Designing a minibinder against a Chloracidobacterium Roadblock/LAMTOR2 protein

The starting design is a 72-residue minibinder that lays its first strand along an exposed strand of the target, a Roadblock/LAMTOR2 domain-containing protein from Chloracidobacterium. The binder's helix rests against a neighboring target helix, and a loop reaches over one end of the site. Plausible as they may be, all the structures and binding effects here are computed predictions, not measurements.

Target sequence: MTFLELLEGILARVEGSVGIAIMGLDGLAIEQAQVPSKMELGERVALIATSHATLLRNTMRMSSDTGVGALSELTLMSDEFLLVVRLIGREYFIILALSPGGNLGRARFELRKAHLLLEREFV

Starting binder: SKRLRIEAEVNIETPDGGEPLRVRSVSELESDGDDDGEFDFEDPELRRKLREFRRQFLEELREALRRRAAAR

Backbone model:
Amino acid sequence: MTFLELLEGILARVEGSVGIAIMGLDGLAIEQAQVPSKMELGERVALIATSHATLLRNTMRMSSDTGVGALSELTLMSDEFLLVVRLIGREYFIILALSPGGNLGRARFELRKAHLLLEREFV
Amino acid sequence: SKRLRIEAEVNIETPDGGEPLRVRSVSELESDGDDDGEFDFEDPELRRKLREFRRQFLEELREALRRRAAAR
Repeated sequence: MTFLELLEGILARVEGSVGIAIMGLDGLAIEQAQVPSKMELGERVALIATSHATLLRNTMRMSSDTGVGALSELTLMSDEFLLVVRLIGREYFIILALSPGGNLGRARFELRKAHLLLEREFV
Repeated sequence: SKRLRIEAEVNIETPDGGEPLRVRSVSELESDGDDDGEFDFEDPELRRKLREFRRQFLEELREALRRRAAAR
């Protein structure tokens, strides 16, 4: 199974999907996919997602420095979009964007599943 | 002006299998200009307000982490 096949499957199974990517913490995408009819919303949300890479890095540093635990998931919710981010190891994350009213619970489930599959790829 | 309600939530899994730490913050941001248009996420004013939201969220996160660490 390719990364693209994995991402396209998630988009198909999660109601309200706009776009999805596997990214490094440096902000570069390893793979991405989007719902063609929602490209304009996806481009607007990508700007917000890129600007939040710093939040991810700072959160990881702070949780590690205090010894409390490891960041696993970040959710950003607004009237215009939903974002779900799941950390994969220490250097990558998967991010899924949804339209308002999208199925957030299913999105979180699908990203947990993808995390397990992707962990094997990064061994 | 146009208003955007935004909520951020972070989950941190603990190594000892205890209850995960959840930190949540909610804010309402305003954007100048047309009230009936779509949000312009390149608007410098909106971007500045988003940076302030992130700064406030990080401060709340820092405090929550200190409290959890101290409870051990």

Binder residues R5, E7, E9, N11 and E13 form backbone hydrogen bonds along the target stretch from A70 to D79. Between them, I6, V10 and I12 press their side chains against the target. On the binder helix, F57, L58, L61 and L65 cover a largely nonpolar target surface running from L55 to V68, while loop residue F41 sits by target R44, I48 and F81. Each candidate carries one or more swaps in the binder and is compared with the reference, the best design so far.

A note on L65->Q: it is predicted to weaken affinity greatly. The helix leucine lies against target M62, S63, T66 and V68, and with glutamine there is no reliable docked structure. A polar amide is probably a poor cover for the methionine and valine. The starting design remains the reference.

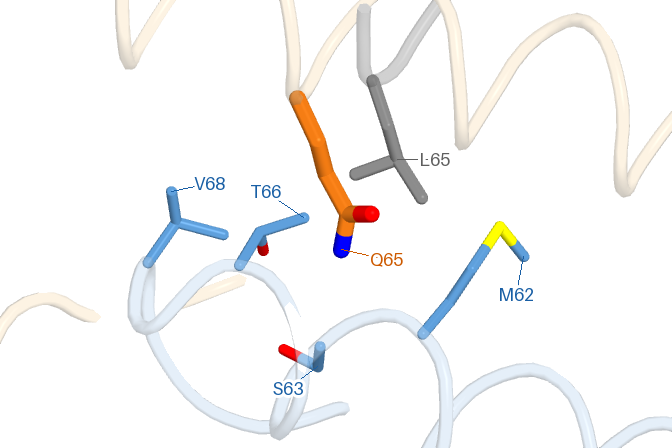
L65->Q beside target M62, S63, T66 and V68, with the old side chain gray, the new one orange and target residues blue. Only one of the repeated predictions is pictured each time, with dashes for its possible hydrogen bonds; the text goes by what most predictions agree on, which may be fewer bonds.

Modelling I12->N suggests far poorer binding. The strand isoleucine nestles among target S63, G69, A70 and L71, whereas the asparagine variant cannot be placed with confidence. Asparagine offers less nonpolar surface and suits a strand less well, and either could contribute. The swap is dropped.

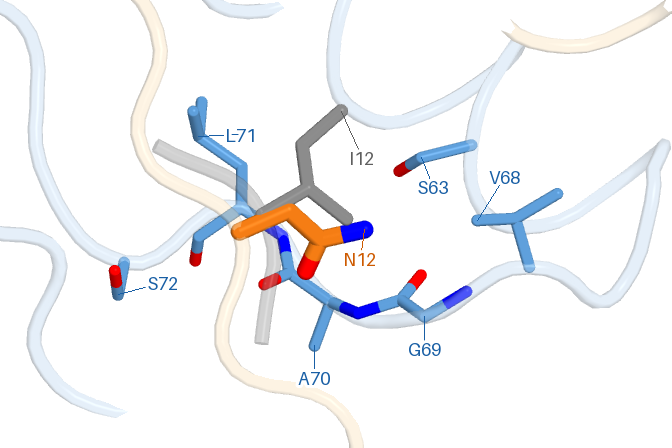
I12->N laid onto the earlier design's pose, near target S63, G69, A70 and L71.

After L4->A/L58->A, the binder is expected to show a large loss in affinity. L4, early in the strand, touches target S78 and E80, and helix residue L58 touches target L55, N58 and M62. Trimming both leaves no dependable pose. Lost packing is the likely cause, but we cannot divide it between the two swaps, and neither is kept.

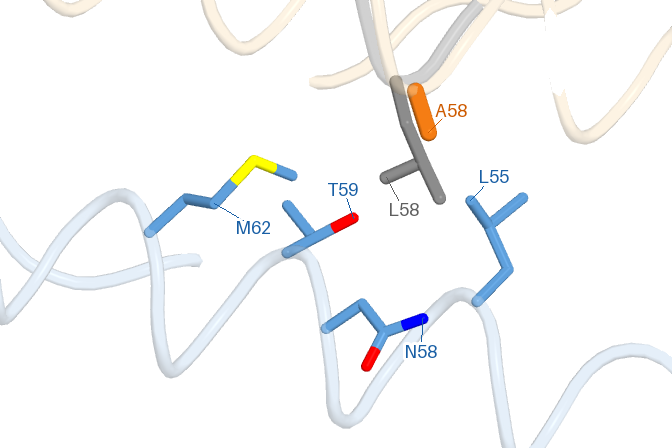
L58->A with target L55, N58, T59 and M62.

Next is F41->M/L58->V, predicted to be looser than the reference. In the loop, methionine keeps target I48 but gives up the ring's contacts with R44 and F81. On the helix, valine reaches only target M62. Binder E42 and L65 also lose touch with target L47 and T66, respectively. Both replacements are hydrophobic, so size and shape seem to matter as well. The reference stands.

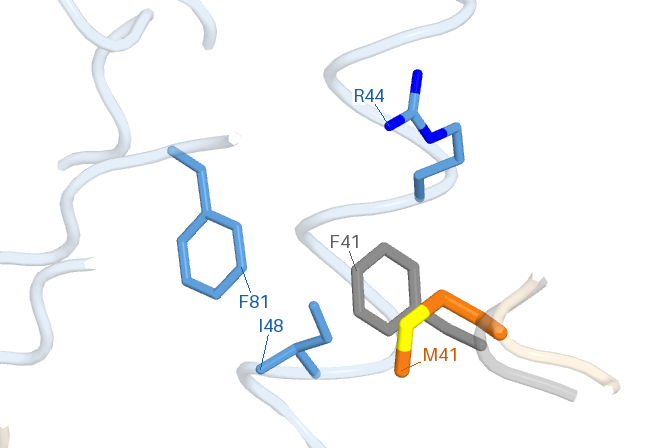
F41->M with target R44, I48 and F81.

The binder is changed by N11->V, and the predicted result is enhanced binding. The backbone hydrogen bonds to target S72 and E73 persist, and valine adds packing against E73. Valine branches at its beta carbon and favors strand geometry, so it may also steady the pairing. This candidate becomes the reference.

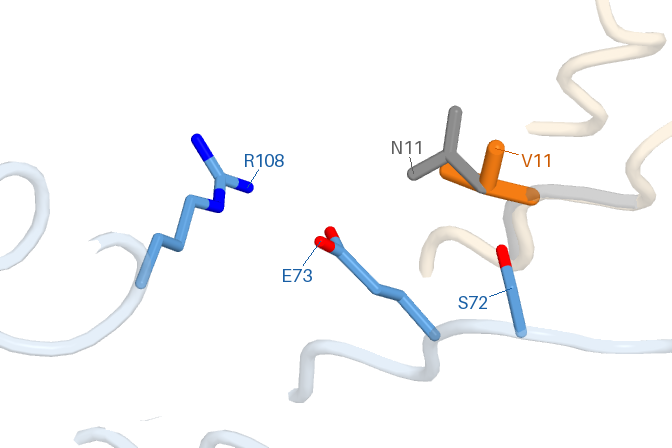
N11->V with target S72, E73 and R108.

For E13->H/R68->V, the prediction is much weaker affinity. At the strand's end, histidine retains the backbone bond to target A70 and the packing on S72, and adds a hydrogen bond to S72. The new helix valine still touches the target's V68. Elsewhere, binder I6 loses target L76 and S78, and binder L65 loses target S63. The contacts at the swapped positions do not explain so large a drop, and both swaps are discarded.

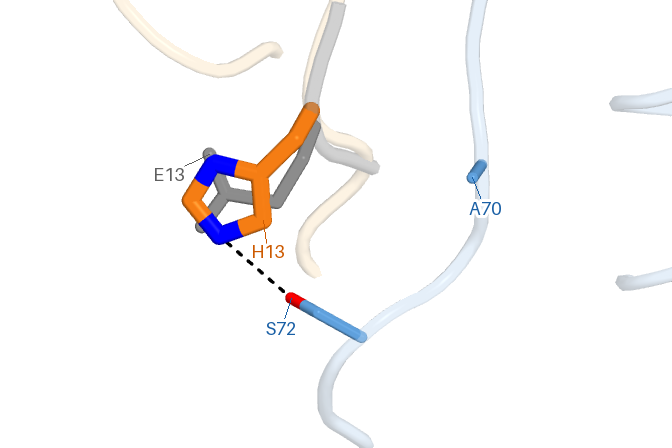
E13->H with target A70 and S72.

Modelling L65->R/R72->L points to far poorer binding. Binder R72, at the chain's end, has no lasting target contact in the reference, while L65 covers the target patch around M62 and V68. No trustworthy pose emerges. As with glutamine, a polar group at position 65 is the natural suspect, though the second swap may contribute. Neither is retained.

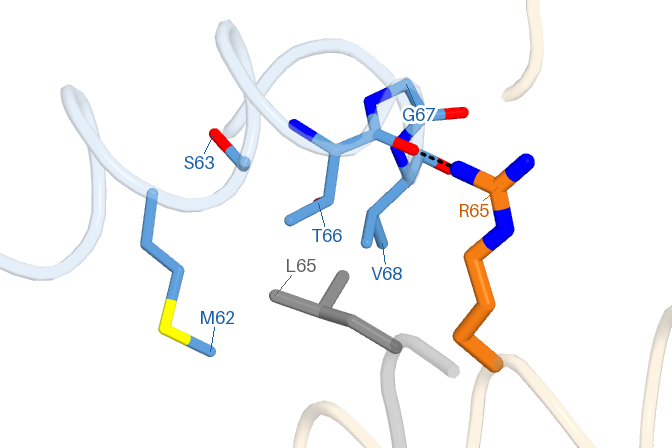
L65->R with target M62, S63, T66, G67 and V68.

After A8->V/E38->P, the binder should show a predicted gain in affinity. Strand position 8 only grazes target T75 and L76, and valine also brushes L55. In the loop, proline gives up a salt bridge to target R44 but removes a negative charge close to target E40. Binder F39 gains a backbone hydrogen bond to target E80, and binder R54 gains a hydrogen bond to target H52 and packing on L55, while binder L4 and I6 shed some contacts. A firmer strand, a stiffer loop or less repulsion could each help. The pair enters the reference together.

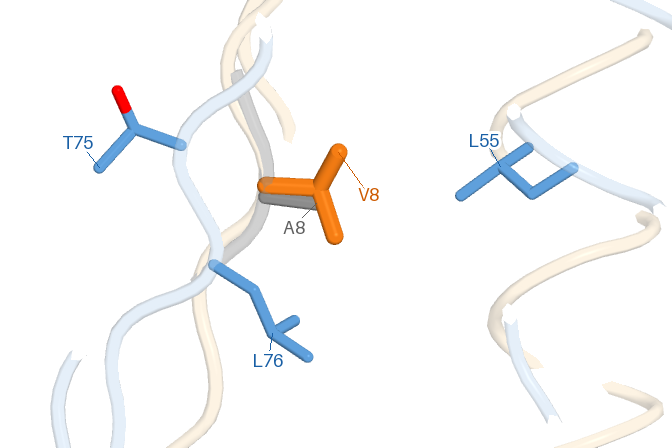
A8->V with target L55, T75 and L76.

Now take I12->W/F57->V, expected to be far looser than the reference. Tryptophan reaches target T59 and hydrogen-bonds to S63 but loses G69, and the helix valine still meets target L55. Binder V10 loses target T59 and L71, and binder R5 loses its backbone pairing with target D79. The bulky ring may push the strand out of place, although the smaller residue at 57 could share the blame. The reference is unchanged.

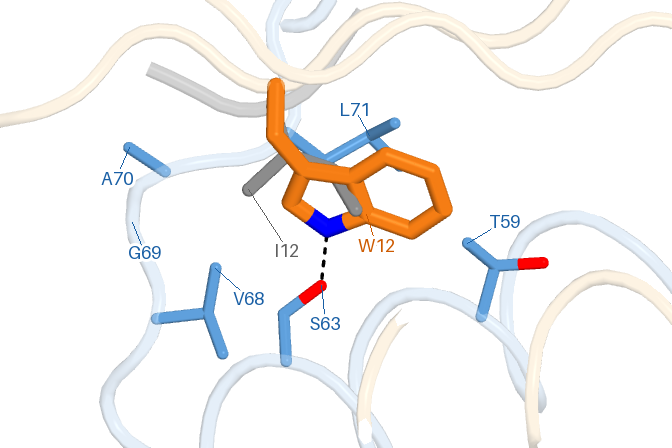
I12->W with target T59, S63, G69, A70 and L71.

The binder is changed by E13->D, with no net effect predicted. The shorter acid keeps the backbone bond to target A70 and the hydrogen bond to S72, losing only the packing on S72. That packing appears dispensable, but with no gain, glutamate stays.

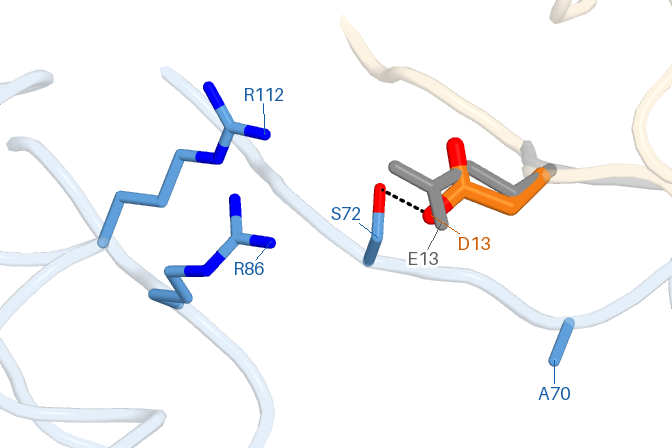
E13->D with target A70, S72, R86 and R112.

Consider R5->K/I12->Y, which is predicted to weaken affinity. Lysine preserves the strand's backbone bonds to target D79. Tyrosine hydrogen-bonds to the backbone of target T59 but loses G69, and binder L65 loses target S63. A ring that fits poorly at position 12 is the likelier cause, though the swaps are not separated. Both are dropped.

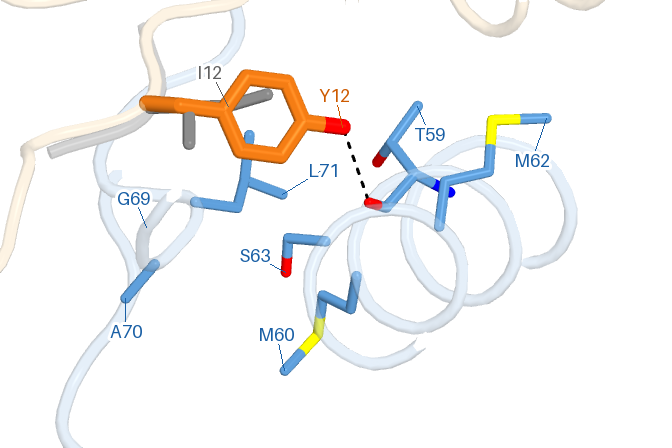
I12->Y with target T59, S63, G69, A70 and L71.

Modelling R54->Q/R72->Q suggests essentially unchanged binding. On the helix, glutamine keeps a hydrogen bond to target H52 and adds one to the backbone of S51, but no longer packs on H52 and L55. Position 72 goes from a glancing contact with target V68 to nothing steady, and binder F41 regains target R44. These small exchanges may cancel, and the reference stays.

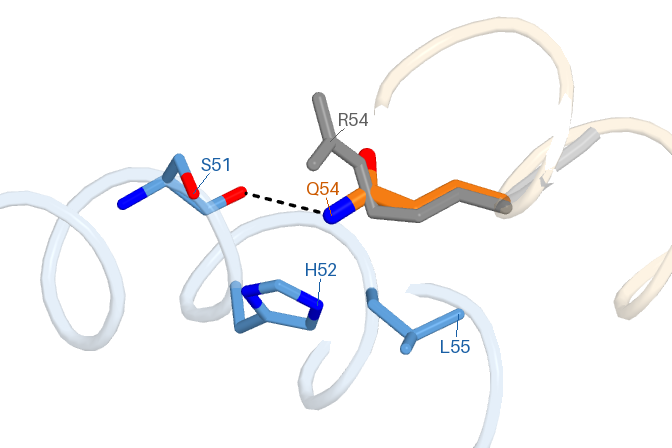
R54->Q with target S51, H52 and L55.

After I12->L, the binder is expected to lose a great deal of affinity. Leucine still touches target S63, G69 and A70 but misses L71, and binder R54 loses its hydrogen bond to target H52. The two side chains are isomers, so hydrophobicity alone is not enough. Together with the asparagine, tryptophan and tyrosine candidates, this suggests a site that needs isoleucine's beta-branched shape. Isoleucine stays.

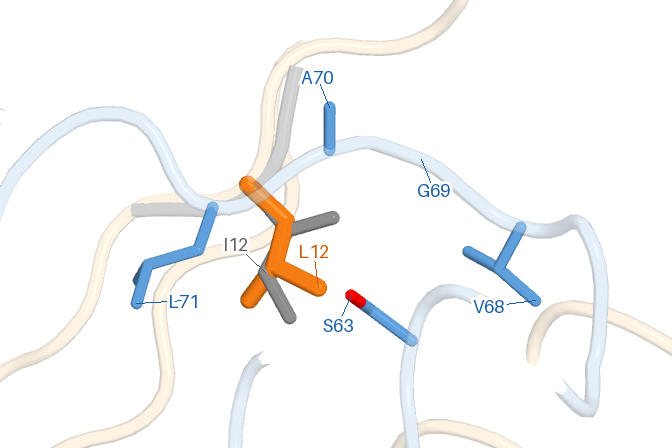
I12->L with target S63, G69, A70 and L71.

Next is R5->E/I6->Y, predicted to be hard to distinguish from the reference. Glutamate loses the backbone bonds to target D79 and brings a like charge near it. Tyrosine trades target L76 for packing on H52 and F81, plus a hydrogen bond to H52. A gain at position 6 may offset a cost at position 5, but neither is tested alone or carried forward.

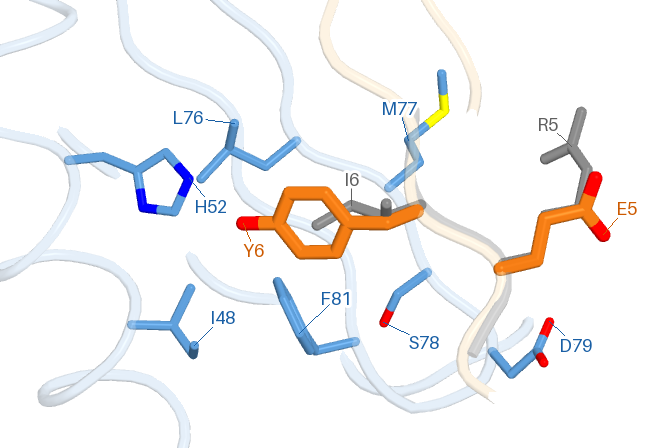
R5->E/I6->Y with target H52, L76, D79 and F81.

The binder is changed by T14->P/F41->Y, and the computed effect is stronger binding. Just past the strand, proline skims target V68 and G69 as threonine does, and nearby binder I12 gains packing on target V68. Tyrosine keeps target I48 and exchanges contact with F81 for a hydrogen bond to E80. Proline may brace the strand's exit while the hydroxyl secures the other loop, though the credit cannot be assigned. This candidate is the new reference.

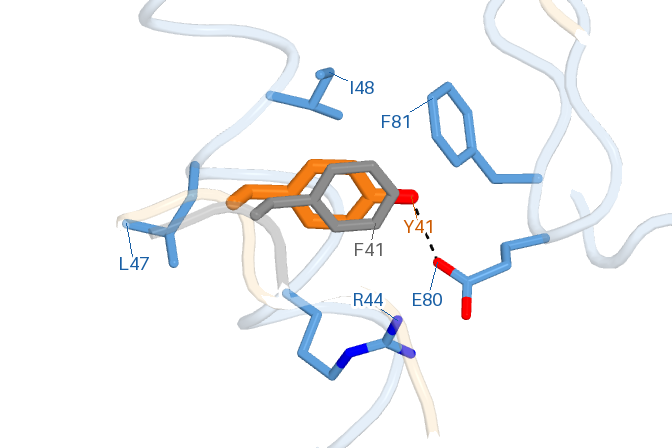
F41->Y with target R44, I48, E80 and F81.

As for F39->W, it is predicted to leave affinity about as it is. The larger loop residue keeps the packing and backbone hydrogen bond to target E80, and adds a backbone bond to R44. The extra bulk seems tolerated without benefit, so phenylalanine stays.

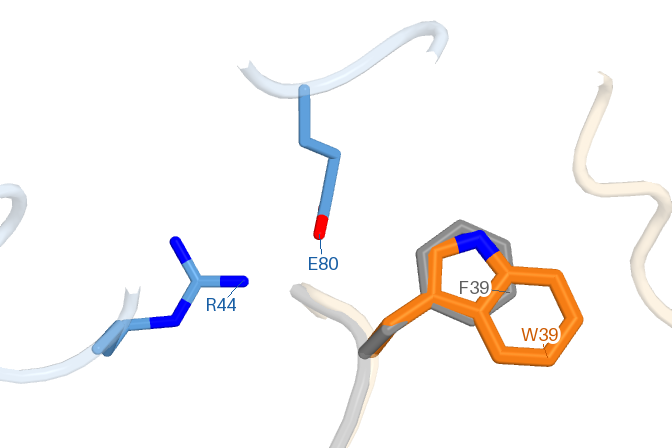
F39->W with target R44 and E80.

Modelling R54->Q on its own suggests little change in binding. Like arginine in this reference, glutamine bonds to the backbone of target S51 and packs on H52 and L55. It adds a hydrogen bond to H52, while binder V8 loses target L74. The positive charge appears unnecessary here, but the swap is not adopted.

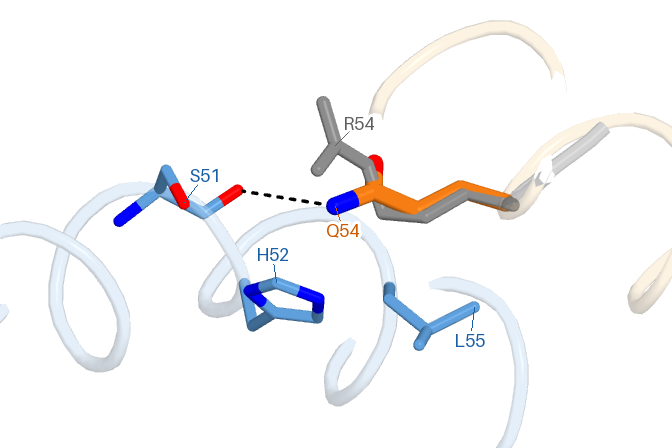
R54->Q with target S51, H52 and L55.

After A69->R, the binder is expected to be on a par with the reference. Near the end of the helix, both residues make only marginal contact with target T66 and V68. This position probably lies too far out to matter much, and alanine remains.

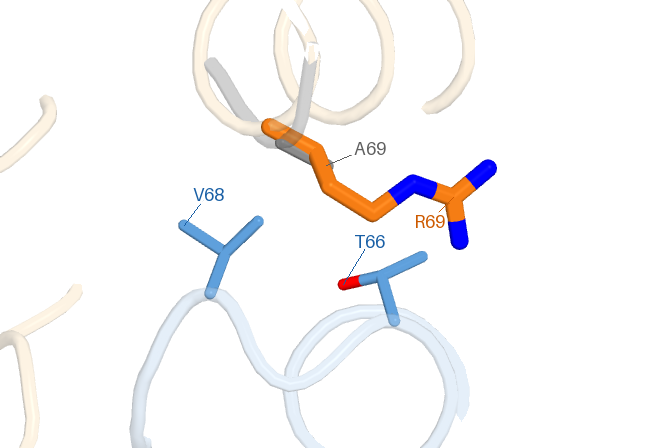
A69->R with target T66 and V68.

Now take P15->V/A69->R, predicted to bind much like the reference. Proline lightly touches target G67, V68 and G69. Valine, which has the backbone NH that proline lacks, pairs with the backbone of target V68 and packs against it. However, binder I12 loses target V68 and binder E13 loses its packing on target S72, while R69 stays peripheral. Contacts seem to be redistributed without net benefit, and the reference holds.

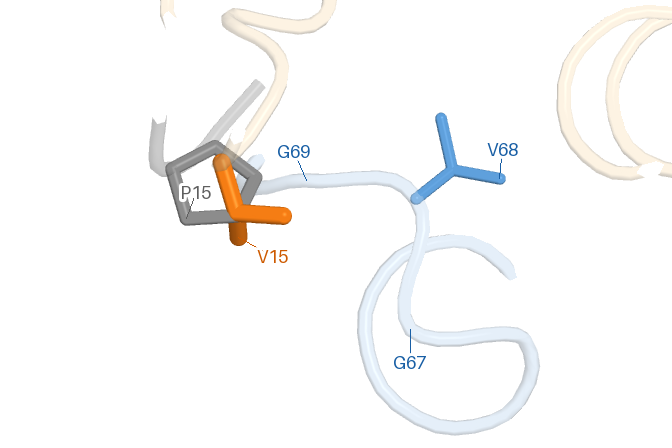
P15->V with target G67, V68 and G69.

The best design overall carries A8->V/N11->V/T14->P/E38->P/F41->Y. It is predicted to bind far better than the start, and its interface is modelled with confidence.

Final binder: SKRLRIEVEVVIEPPDGGEPLRVRSVSELESDGDDDGPFDYEDPELRRKLREFRRQFLEELREALRRRAAAR

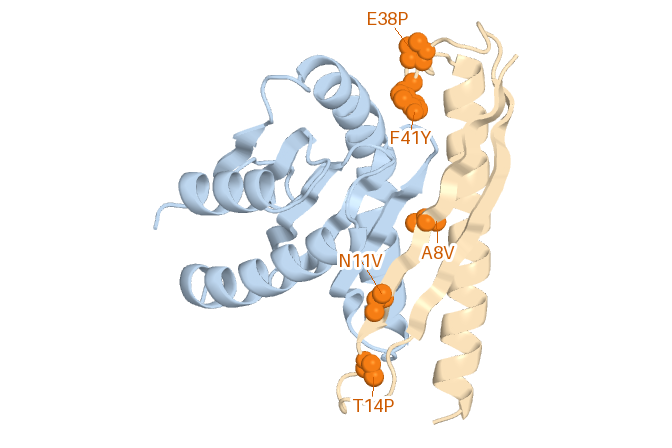
The final complex, with the target pale blue, the binder pale orange and the side chains that differ from the start as orange spheres.

For this target, the predictions favor a binder strand paired through its backbone at positions 5, 7, 9, 11 and 13 and rich in beta-branched residues. Valines sit at 8, 10 and 11, with the clearest evidence at 11. Position 12 wants isoleucine against the target patch from S63 to L71, and every polar, aromatic or differently branched replacement tried there fares worse.

On the binder helix, the predictions favor a nonpolar face of F57, L58, L61 and L65 over target L55, T59, M62 and V68. Polar or charged residues at 65 are best avoided, as is shortening 58, although that is only tested alongside other swaps. In the loops, they favor prolines at 14 and 38 and a tyrosine at 41 that reaches target I48 and E80, each supported as part of a pair. Binder positions 39, 54 and 69 accept the alternatives tried, and an extra hydrogen bond is no guarantee of better predicted binding when packing is lost elsewhere.